The target is a DUF1579 domain-containing protein from a Planctomycetaceae bacterium.

Target sequence: MKRYTVALATLLLTSALLTPELVAAELHKDWLKHLSGTWASKDSMGTTGESKADLRLDGNLVVAKGKNSLGLEIVTVTAWEPDKKALVMTSYDNTGMYFRITFNKITANSITGTQTGQAEGLGAYTGQMTLTKTAKGYQWTGKFKTANGGQAEVQGTSTRKK

Starting nanobody, numbered sequentially along its chain: QVQLVQSGGGLVQAGGSLRLSCAASVRFLFLHATGWYRQAPGKQRELVADILASGDTNYADSGKGRFTISRDNAKNTVYLQMNRLKPEDTAVYYCHAISIFDPDNPAWGQGTQVTVSS

A model of the two together, with the target as the first chain:
Amino acid sequence: MKRYTVALATLLLTSALLTPELVAAELHKDWLKHLSGTWASKDSMGTTGESKADLRLDGNLVVAKGKNSLGLEIVTVTAWEPDKKALVMTSYDNTGMYFRITFNKITANSITGTQTGQAEGLGAYTGQMTLTKTAKGYQWTGKFKTANGGQAEVQGTSTRKK
Amino acid sequence: QVQLVQSGGGLVQAGGSLRLSCAASVRFLFLHATGWYRQAPGKQRELVADILASGDTNYADSGKGRFTISRDNAKNTVYLQMNRLKPEDTAVYYCHAISIFDPDNPAWGQGTQVTVSS
């Protein structure tokens, strides 16, 4: 009894319906385009920053370079990782501090993911980070904890410069 | 745990100046506020000055115009410049920091004595 012959024909028809056109309309490219540009930022603690973010690799990656009012120089790479179905943001500064965010919940207006990083002198931290589009750019909110039970909530805005 | 290491202080004649330093074990990015308190014998510990993450500063009236708080972000160090010192400025001075991760439990430096002779 050859039941697999019908299944193979069905699979070929379904694979033809999953064209590269559906892949090209993915929300991650819209997000990477939105994140590109020149930005002014301020967080809930009053720290200010500026950055320039360039879209690269056919819209699959953004490289941002910036500085803030605390004297940090920061490089951030945000890329689509198809195997994770996630936008992965990795950031380093001139002191060696770093963080990584895996945004695996992606909508047209928001991305949410797990952030991990190091708080010098306080150890590793983890938490949730959400970016939400606004009329002038985006806002971000984060809720974090350390292994010793410390907790923080931070938020800020990034506004596109002319 | 935020750790604060103080330096400076000592004996000075009235009208003189001292600079206190306090090095933090973490970046100011992780601190809501950093500053100085003092405690004279028989008195309660009182705020002298602080600097917020934003760079905004606050001063107690007793030192306003004579004391200046500043910070060096690259060195994670806060400074208190005390000018025109008076005998009533005699106290133990404590560096103070408030972490974003544990705001109800401020960190304190070890304390340094400032003595102003008349």

All structures and outcomes described here are computed predictions rather than measurements, and real binding may differ.

## Variant 1: positions 52 and 102

The nanobody takes Leu52Lys in CDR2 and Asp102His in CDR3, and predicted affinity is essentially unchanged. Neither residue at 52 keeps a stable contact. Where Asp102 grazes target Gln151, His102 lies against target Gly150 and hydrogen-bonds to Asn148. Binder Arg27 also gains a backbone hydrogen bond to target Glu120, and Ser99 meets target Leu122. The added contacts bring no predicted benefit, so the starting design remains the current lead.

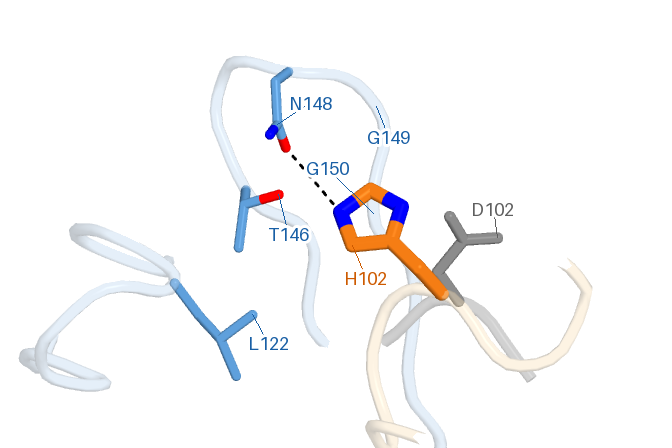
Asp102His is shown with the old side chain in gray, the new one in orange, and target residues including Asn148 and Gly150 in blue. Each close-up shows one of several predicted models, with close polar atoms joined by dashes; only those that persist from model to model count as bonds in the text.

## Variant 2: positions 32, 52, 56 and 102

Combining His32Lys, Leu52Lys, Asp56Ser and Asp102His gives a predicted gain. Lys32 touches target Met45 more lightly than histidine does, His102 again meets target Gly150, and positions 52 and 56 have no lasting partner. Since the swaps at 52 and 102 are neutral as a pair, the gain probably depends on His32Lys, Asp56Ser or both, although the contacts do not explain it. All four swaps enter the current lead.

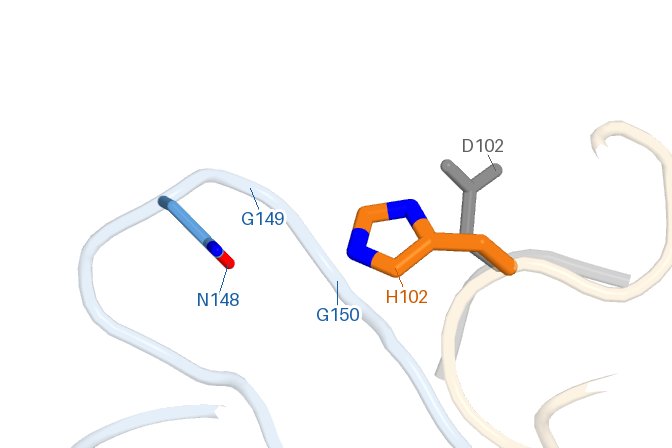
Asp102His appears beside target Asn148, Gly149 and Gly150.

## Variant 3: positions 30, 99, 101 and 102

With Phe30Tyr, Ser99Ile, Phe101Asn and His102Leu, predicted affinity falls sharply. The variant cannot be placed reliably, so only the old contacts offer clues. Binder Phe30 rests on target Met97, Ala119 and Leu122, while Phe101 spans target Leu122, Phe144, Thr146 and Gly150 through Ala152. A small, polar asparagine is unlikely to cover that broad patch, though any of the swaps may contribute.

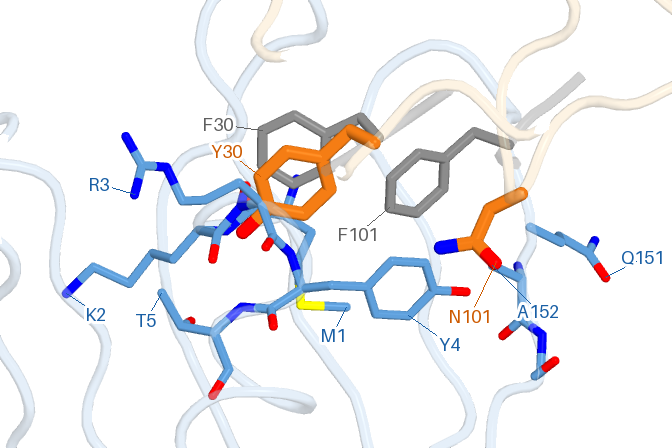
Phe101Asn and Phe30Tyr are overlaid on the current lead's pose, with target Met1 through Thr5 and Gln151 through Glu153.

## Variant 4: positions 26, 29, 32 and 54

The set Val26Tyr, Leu29His, Lys32Trp and Ser54Leu ranks far worse. No dependable binding geometry emerges. In the current lead, Val26 sits against target Gly121 and Leu122, Leu29 against target Leu70, and Ser54 against target Gly46. Glycine lets a partner approach the backbone closely, so larger side chains may not fit at these sites.

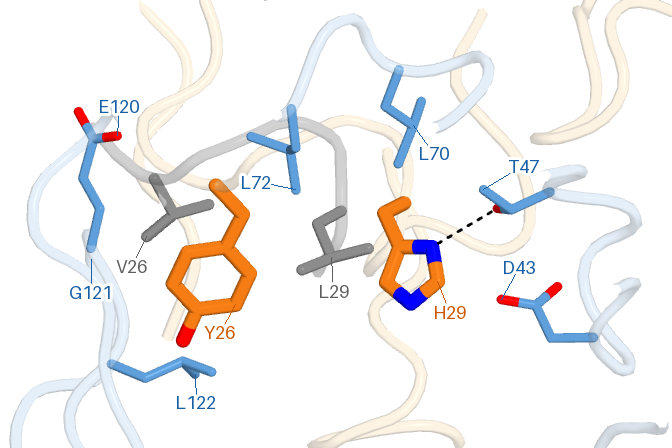
Leu29His and Val26Tyr are drawn with target Leu70, Leu72, Gly121 and Leu122.

## Variant 5: positions 26, 27, 28 and 30

Changing CDR1 through Val26Ser, Arg27Lys, Phe28Trp and Phe30Arg brings a large predicted loss. The resulting complex is uncertain. Binder Val26 and Phe30 both present nonpolar surface to target Leu122, and replacing them with polar and charged groups plausibly makes that area costly to bury.

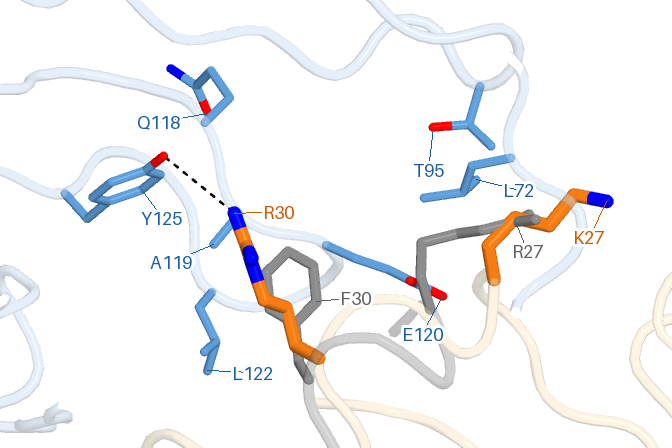
Phe30Arg and Arg27Lys appear with target Thr95, Ala119, Glu120 and Leu122.

## Variant 6: positions 30 and 99

A variant carrying Phe30Tyr and Ser99Tyr is expected to be a much weaker binder. Its position on the target is unresolved. Tyr30 adds a hydroxyl where the phenylalanine has nonpolar partners, and Tyr99 puts a large ring where serine only brushes target Leu122. Either an unsatisfied hydroxyl or crowding could be responsible.

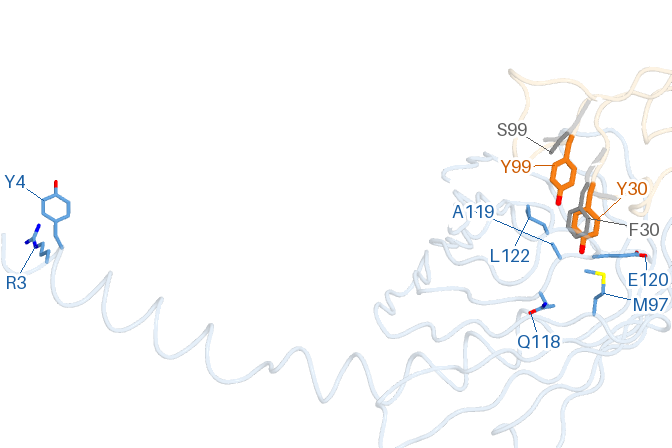
Phe30Tyr and Ser99Tyr are shown with target Met97, Ala119 and Leu122.

## Variant 7: positions 26 and 29

After Val26His and Leu29Trp, predicted affinity decreases. His26 keeps valine's contacts with target Gly121 and Leu122. Trp29 retains target Leu70, reaches target Val154 and hydrogen-bonds to target Asp43. More contacts need not mean a better fit: a new hydrogen bond must repay the cost of removing water from both partners, and larger rings may sit less comfortably here.

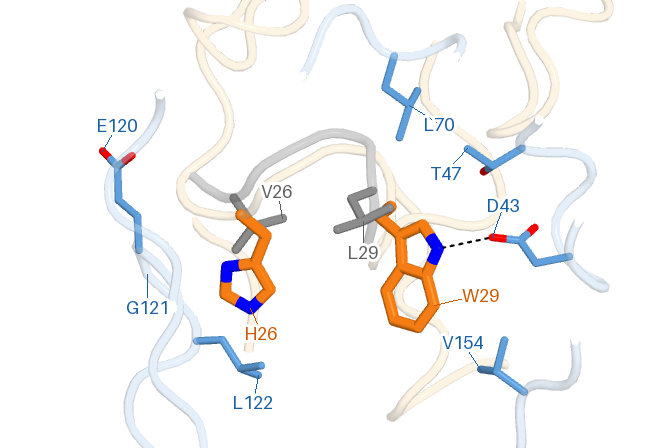
Leu29Trp and Val26His appear among target Asp43, Leu70, Gly121, Leu122 and Val154.

## Variant 8: positions 27, 28, 30 and 32

Together, Arg27Lys, Phe28Pro, Phe30Tyr and Lys32Ala rank far worse. Each position keeps its partners, including Tyr30 on target Met97, Ala119 and Leu122, so the contacts leave the loss unexplained. Proline may restrict the shape of CDR1, or the tyrosine hydroxyl may be poorly accommodated.

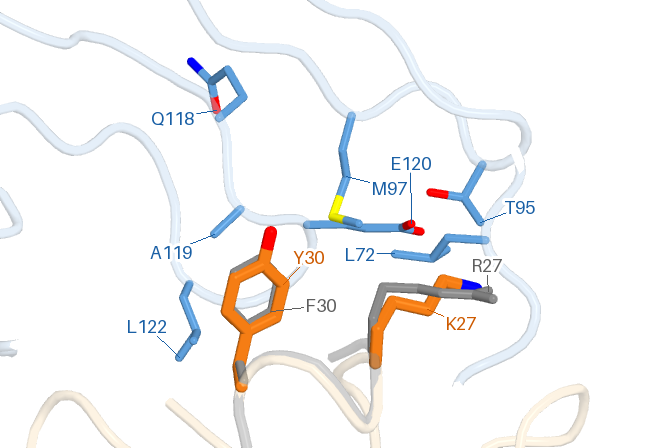
Phe30Tyr and Arg27Lys are drawn with target Thr95, Met97, Ala119 and Leu122.

## Variant 9: positions 30 and 101

Pairing Phe30Gln with Phe101Tyr causes a large predicted loss. No trustworthy arrangement of the complex results. Glutamine removes the ring that covers target Met97 and Ala119, while tyrosine adds a polar group to the ring that meets target Phe144. Both phenylalanines touch target Leu122, so the swaps may disturb one shared hydrophobic cluster.

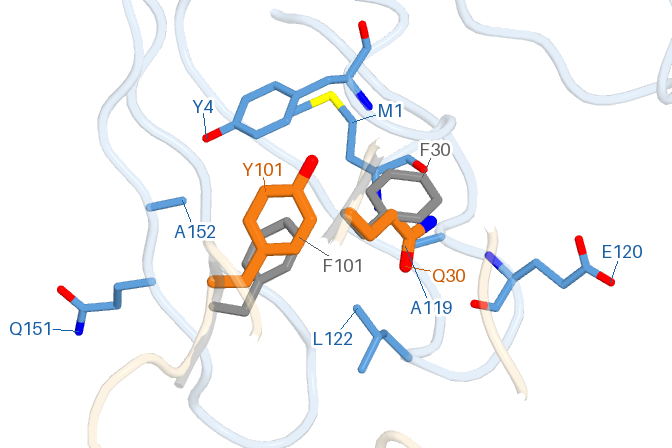
Phe101Tyr and Phe30Gln are superimposed on the current lead's pose, with target Ala119, Leu122, Gln151 and Ala152.

## Variant 10: positions 27 and 30

When Arg27Thr accompanies Phe30Asp, predicted affinity falls steeply. The new contacts cannot be assigned with confidence. Both original side chains lie against target Met97, and both replacements are shorter. Aspartate also brings a negative charge to a nonpolar site near target Glu120, which is probably unfavorable.

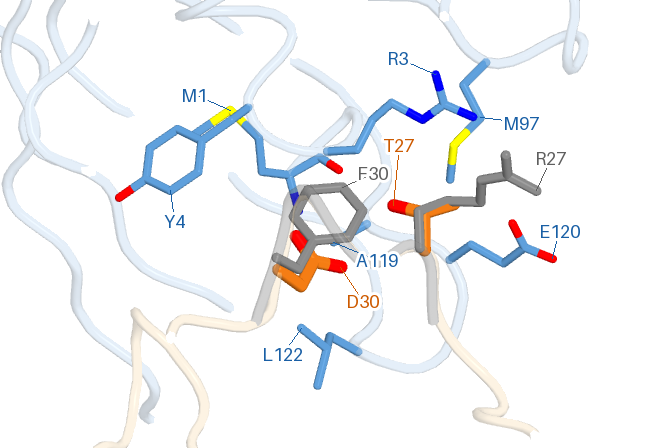
Phe30Asp and Arg27Thr are laid over the current lead's pose, with target Met97, Ala119, Glu120 and Leu122.

## Variant 11: positions 26 and 30

Val26Tyr with Phe30Ser ranks far worse than the current lead. The binding mode is uncertain. Serine is probably too small and polar to replace the ring against target Met97, Ala119 and Leu122, and an aromatic side chain at binder position 26 does not rescue the design.

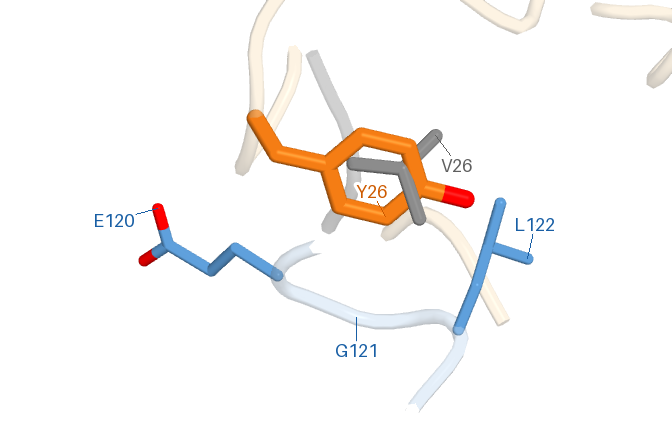
Val26Tyr is shown beside target Glu120, Gly121 and Leu122.

## Variant 12: positions 27 and 101

With Arg27Gln and Phe101Tyr, the nanobody is expected to be a far weaker binder. It has no well-defined placement even though Phe30 is intact. The site around target Phe144 and Ala152 may lack room for a hydroxyl, and shifting the ring could disturb the backbone hydrogen bond between binder residue 101 and target Gln151. A contribution from Gln27 cannot be excluded.

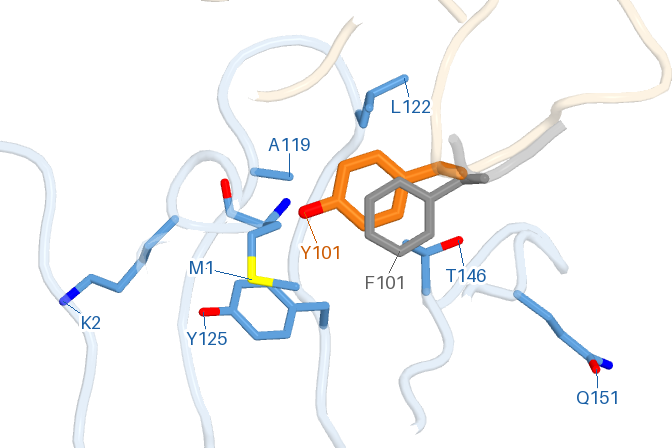
Phe101Tyr is overlaid on the current lead's pose, with target Leu122, Tyr125, Thr146 and Gln151.

## Variant 13: positions 30 and 31

The neighboring swaps Phe30Met and Leu31Lys produce a large predicted loss. The modelled complex is too uncertain to interpret. Methionine is hydrophobic but lacks phenylalanine's flat, rigid shape, while lysine places a charge where leucine skims target Met45. Either difference could matter.

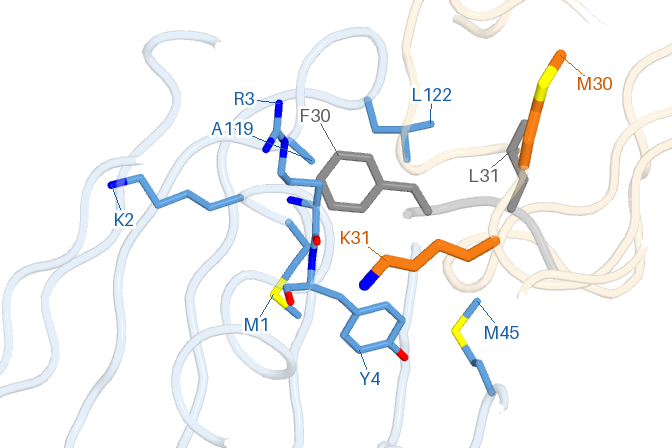
Phe30Met and Leu31Lys are superimposed on the current lead's pose, with target Met45, Ala119 and Leu122.

## Variant 14: positions 27, 28, 29 and 99

On introducing Arg27Asn, Phe28His, Leu29Pro and Ser99Thr, predicted affinity decreases greatly. Asn27 keeps target Met97 but loses Thr95, and Pro29 meets target Leu72 instead of Leu70. His28 and Thr99 settle more closely against target Leu70 and Leu122, respectively, and binder Phe30 gains target Tyr125. The lost contacts, or proline's constraint on the loop, may outweigh these additions.

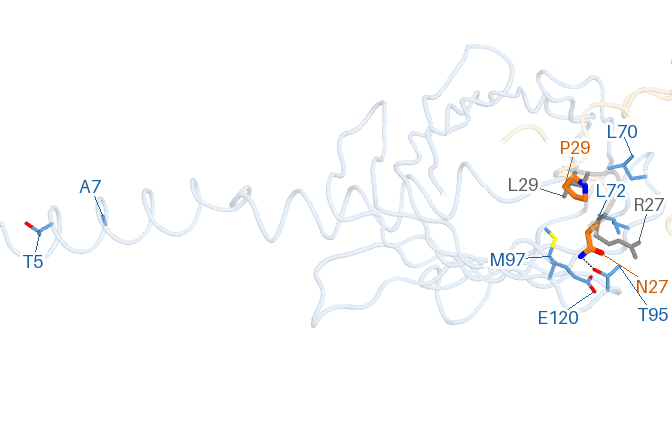
Arg27Asn and Leu29Pro appear with target Leu70, Leu72, Thr95 and Met97.

## Variant 15: positions 26 and 100

The pair Val26Met and Ile100Phe ranks much worse. Met26 keeps target Leu122 but loses Gly121, and Phe100 keeps target Met45 but loses Ala152. Binder Ala53 also parts from target Met45. Both swaps preserve hydrophobic character, which suggests that a compact, branched shape matters at one or both positions.

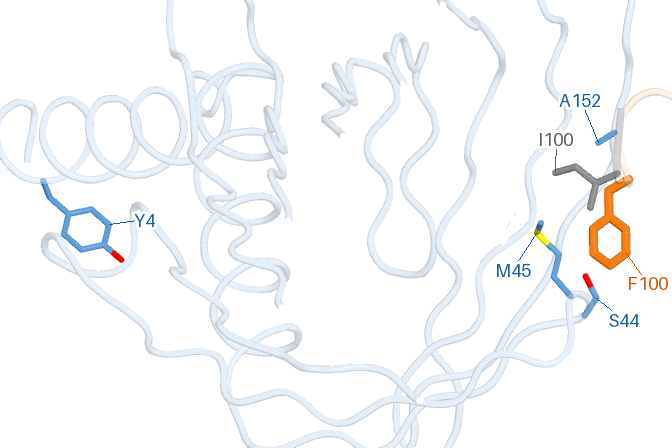
Ile100Phe is drawn with target Ser44, Met45 and Ala152.

## Variant 16: positions 29, 32, 52 and 102

Leu29Ser plus the reversions Lys32His, Lys52Leu and His102Asp gives a large predicted loss. Ser29 only grazes target Met45 and Leu70, Asp102 gives up target Gly150, and binder Phe30 loses target Leu122. Closer contact between His32 and target Met45 does not compensate, nor does a restored salt bridge from Arg27 to target Glu120. Lost hydrophobic packing at 29 is a plausible cause, but the variant also undoes most of an earlier favorable set of swaps.

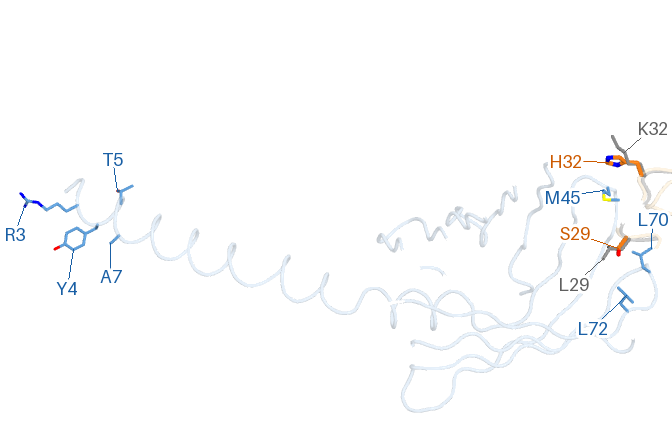
Leu29Ser and Lys32His are shown with target Met45, Leu70 and Leu72.

## Variant 17: positions 27 and 53

With Arg27Val and Ala53Thr, predicted affinity rises. Val27 keeps arginine's contacts with target Thr95 and Met97, and Thr53 stays against target Met45. Nearby, binder Leu29 gains target Leu72, and Lys32 closes in on target Met45. Valine may cover its site with less flexibility to lose than arginine, while threonine offers more surface than alanine. Their effects cannot be separated, and both join the current lead.

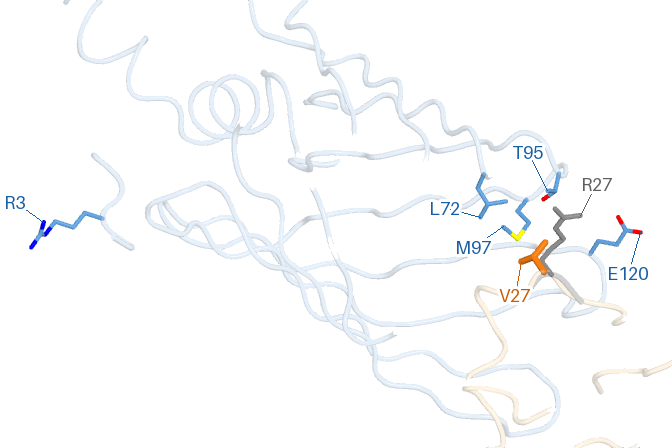
Arg27Val appears with target Leu72, Thr95, Met97 and Glu120.

## Variant 18: positions 26, 27, 31 and 101

The combination Val26Phe, Val27Ile, Leu31Met and Phe101Leu ranks far worse. Although every replacement is hydrophobic, no reliable complex is predicted. Leucine may underfill the patch around target Phe144 and Ala152, and the larger CDR1 side chains may crowd target Gly121 or Met97. None of these swaps is kept.

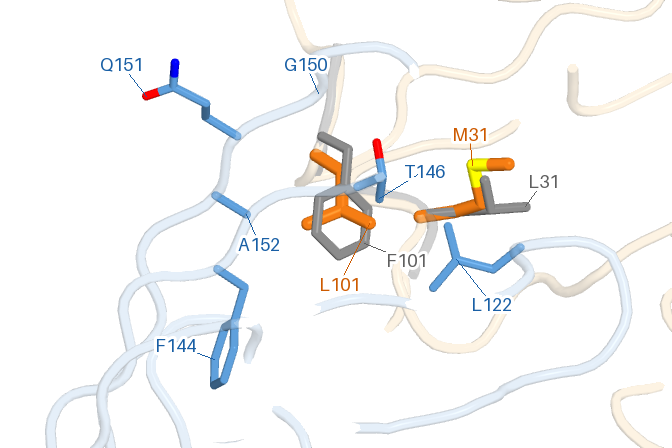
Phe101Leu and Leu31Met are laid over the current lead's pose, with target Leu122, Phe144, Thr146 and Ala152.

## The resulting design

Variant 17 is the best design overall, carrying Arg27Val, His32Lys, Leu52Lys, Ala53Thr, Asp56Ser and Asp102His. It ranks far better than the starting nanobody, and its interface is predicted with moderate confidence.

Final sequence: QVQLVQSGGGLVQAGGSLRLSCAASVVFLFLKATGWYRQAPGKQRELVADIKTSGSTNYADSGKGRFTISRDNAKNTVYLQMNRLKPEDTAVYYCHAISIFHPDNPAWGQGTQVTVSS

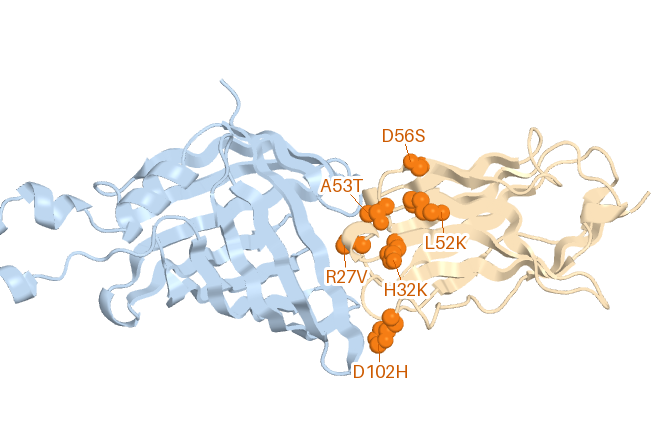
The whole final complex is shown with the target in pale blue, the binder in pale orange, and side chains that differ from the start as orange spheres.

## What the predictions favor

The predictions favor a largely hydrophobic interface built around binder Phe30 and Phe101. Phe30 covers target Met97, Ala119 and Leu122. Phe101 covers the adjoining patch around target Leu122, Phe144 and Ala152, and its backbone pairs with that of target Gln151. Every variant replacing either ring ranks far worse, even with tyrosine, although neither is ever changed alone.

Around these rings, branched aliphatic side chains are favored: Val26 on target Gly121 and Leu122, Val27 on target Thr95 and Met97, Leu29 on target Leu70 and Leu72, and Ile100 on target Met45 and Ala152. Polar binder residues complete the interface. Lys32 and Thr53 lie against target Met45, Ser54 hydrogen-bonds to it backbone to backbone, framework Asn73 touches target Leu70, and His102 hydrogen-bonds to target Asn148.

Because the swaps come in groups, the cautions are inferences. The predictions argue against replacing either phenylalanine, adding bulk at binder positions 26, 99 or 100, making 26 or 29 polar, or placing proline at 28 or 29. They favor a close fit to the target's nonpolar surface over an extra hydrogen bond or salt bridge gained at the expense of that fit.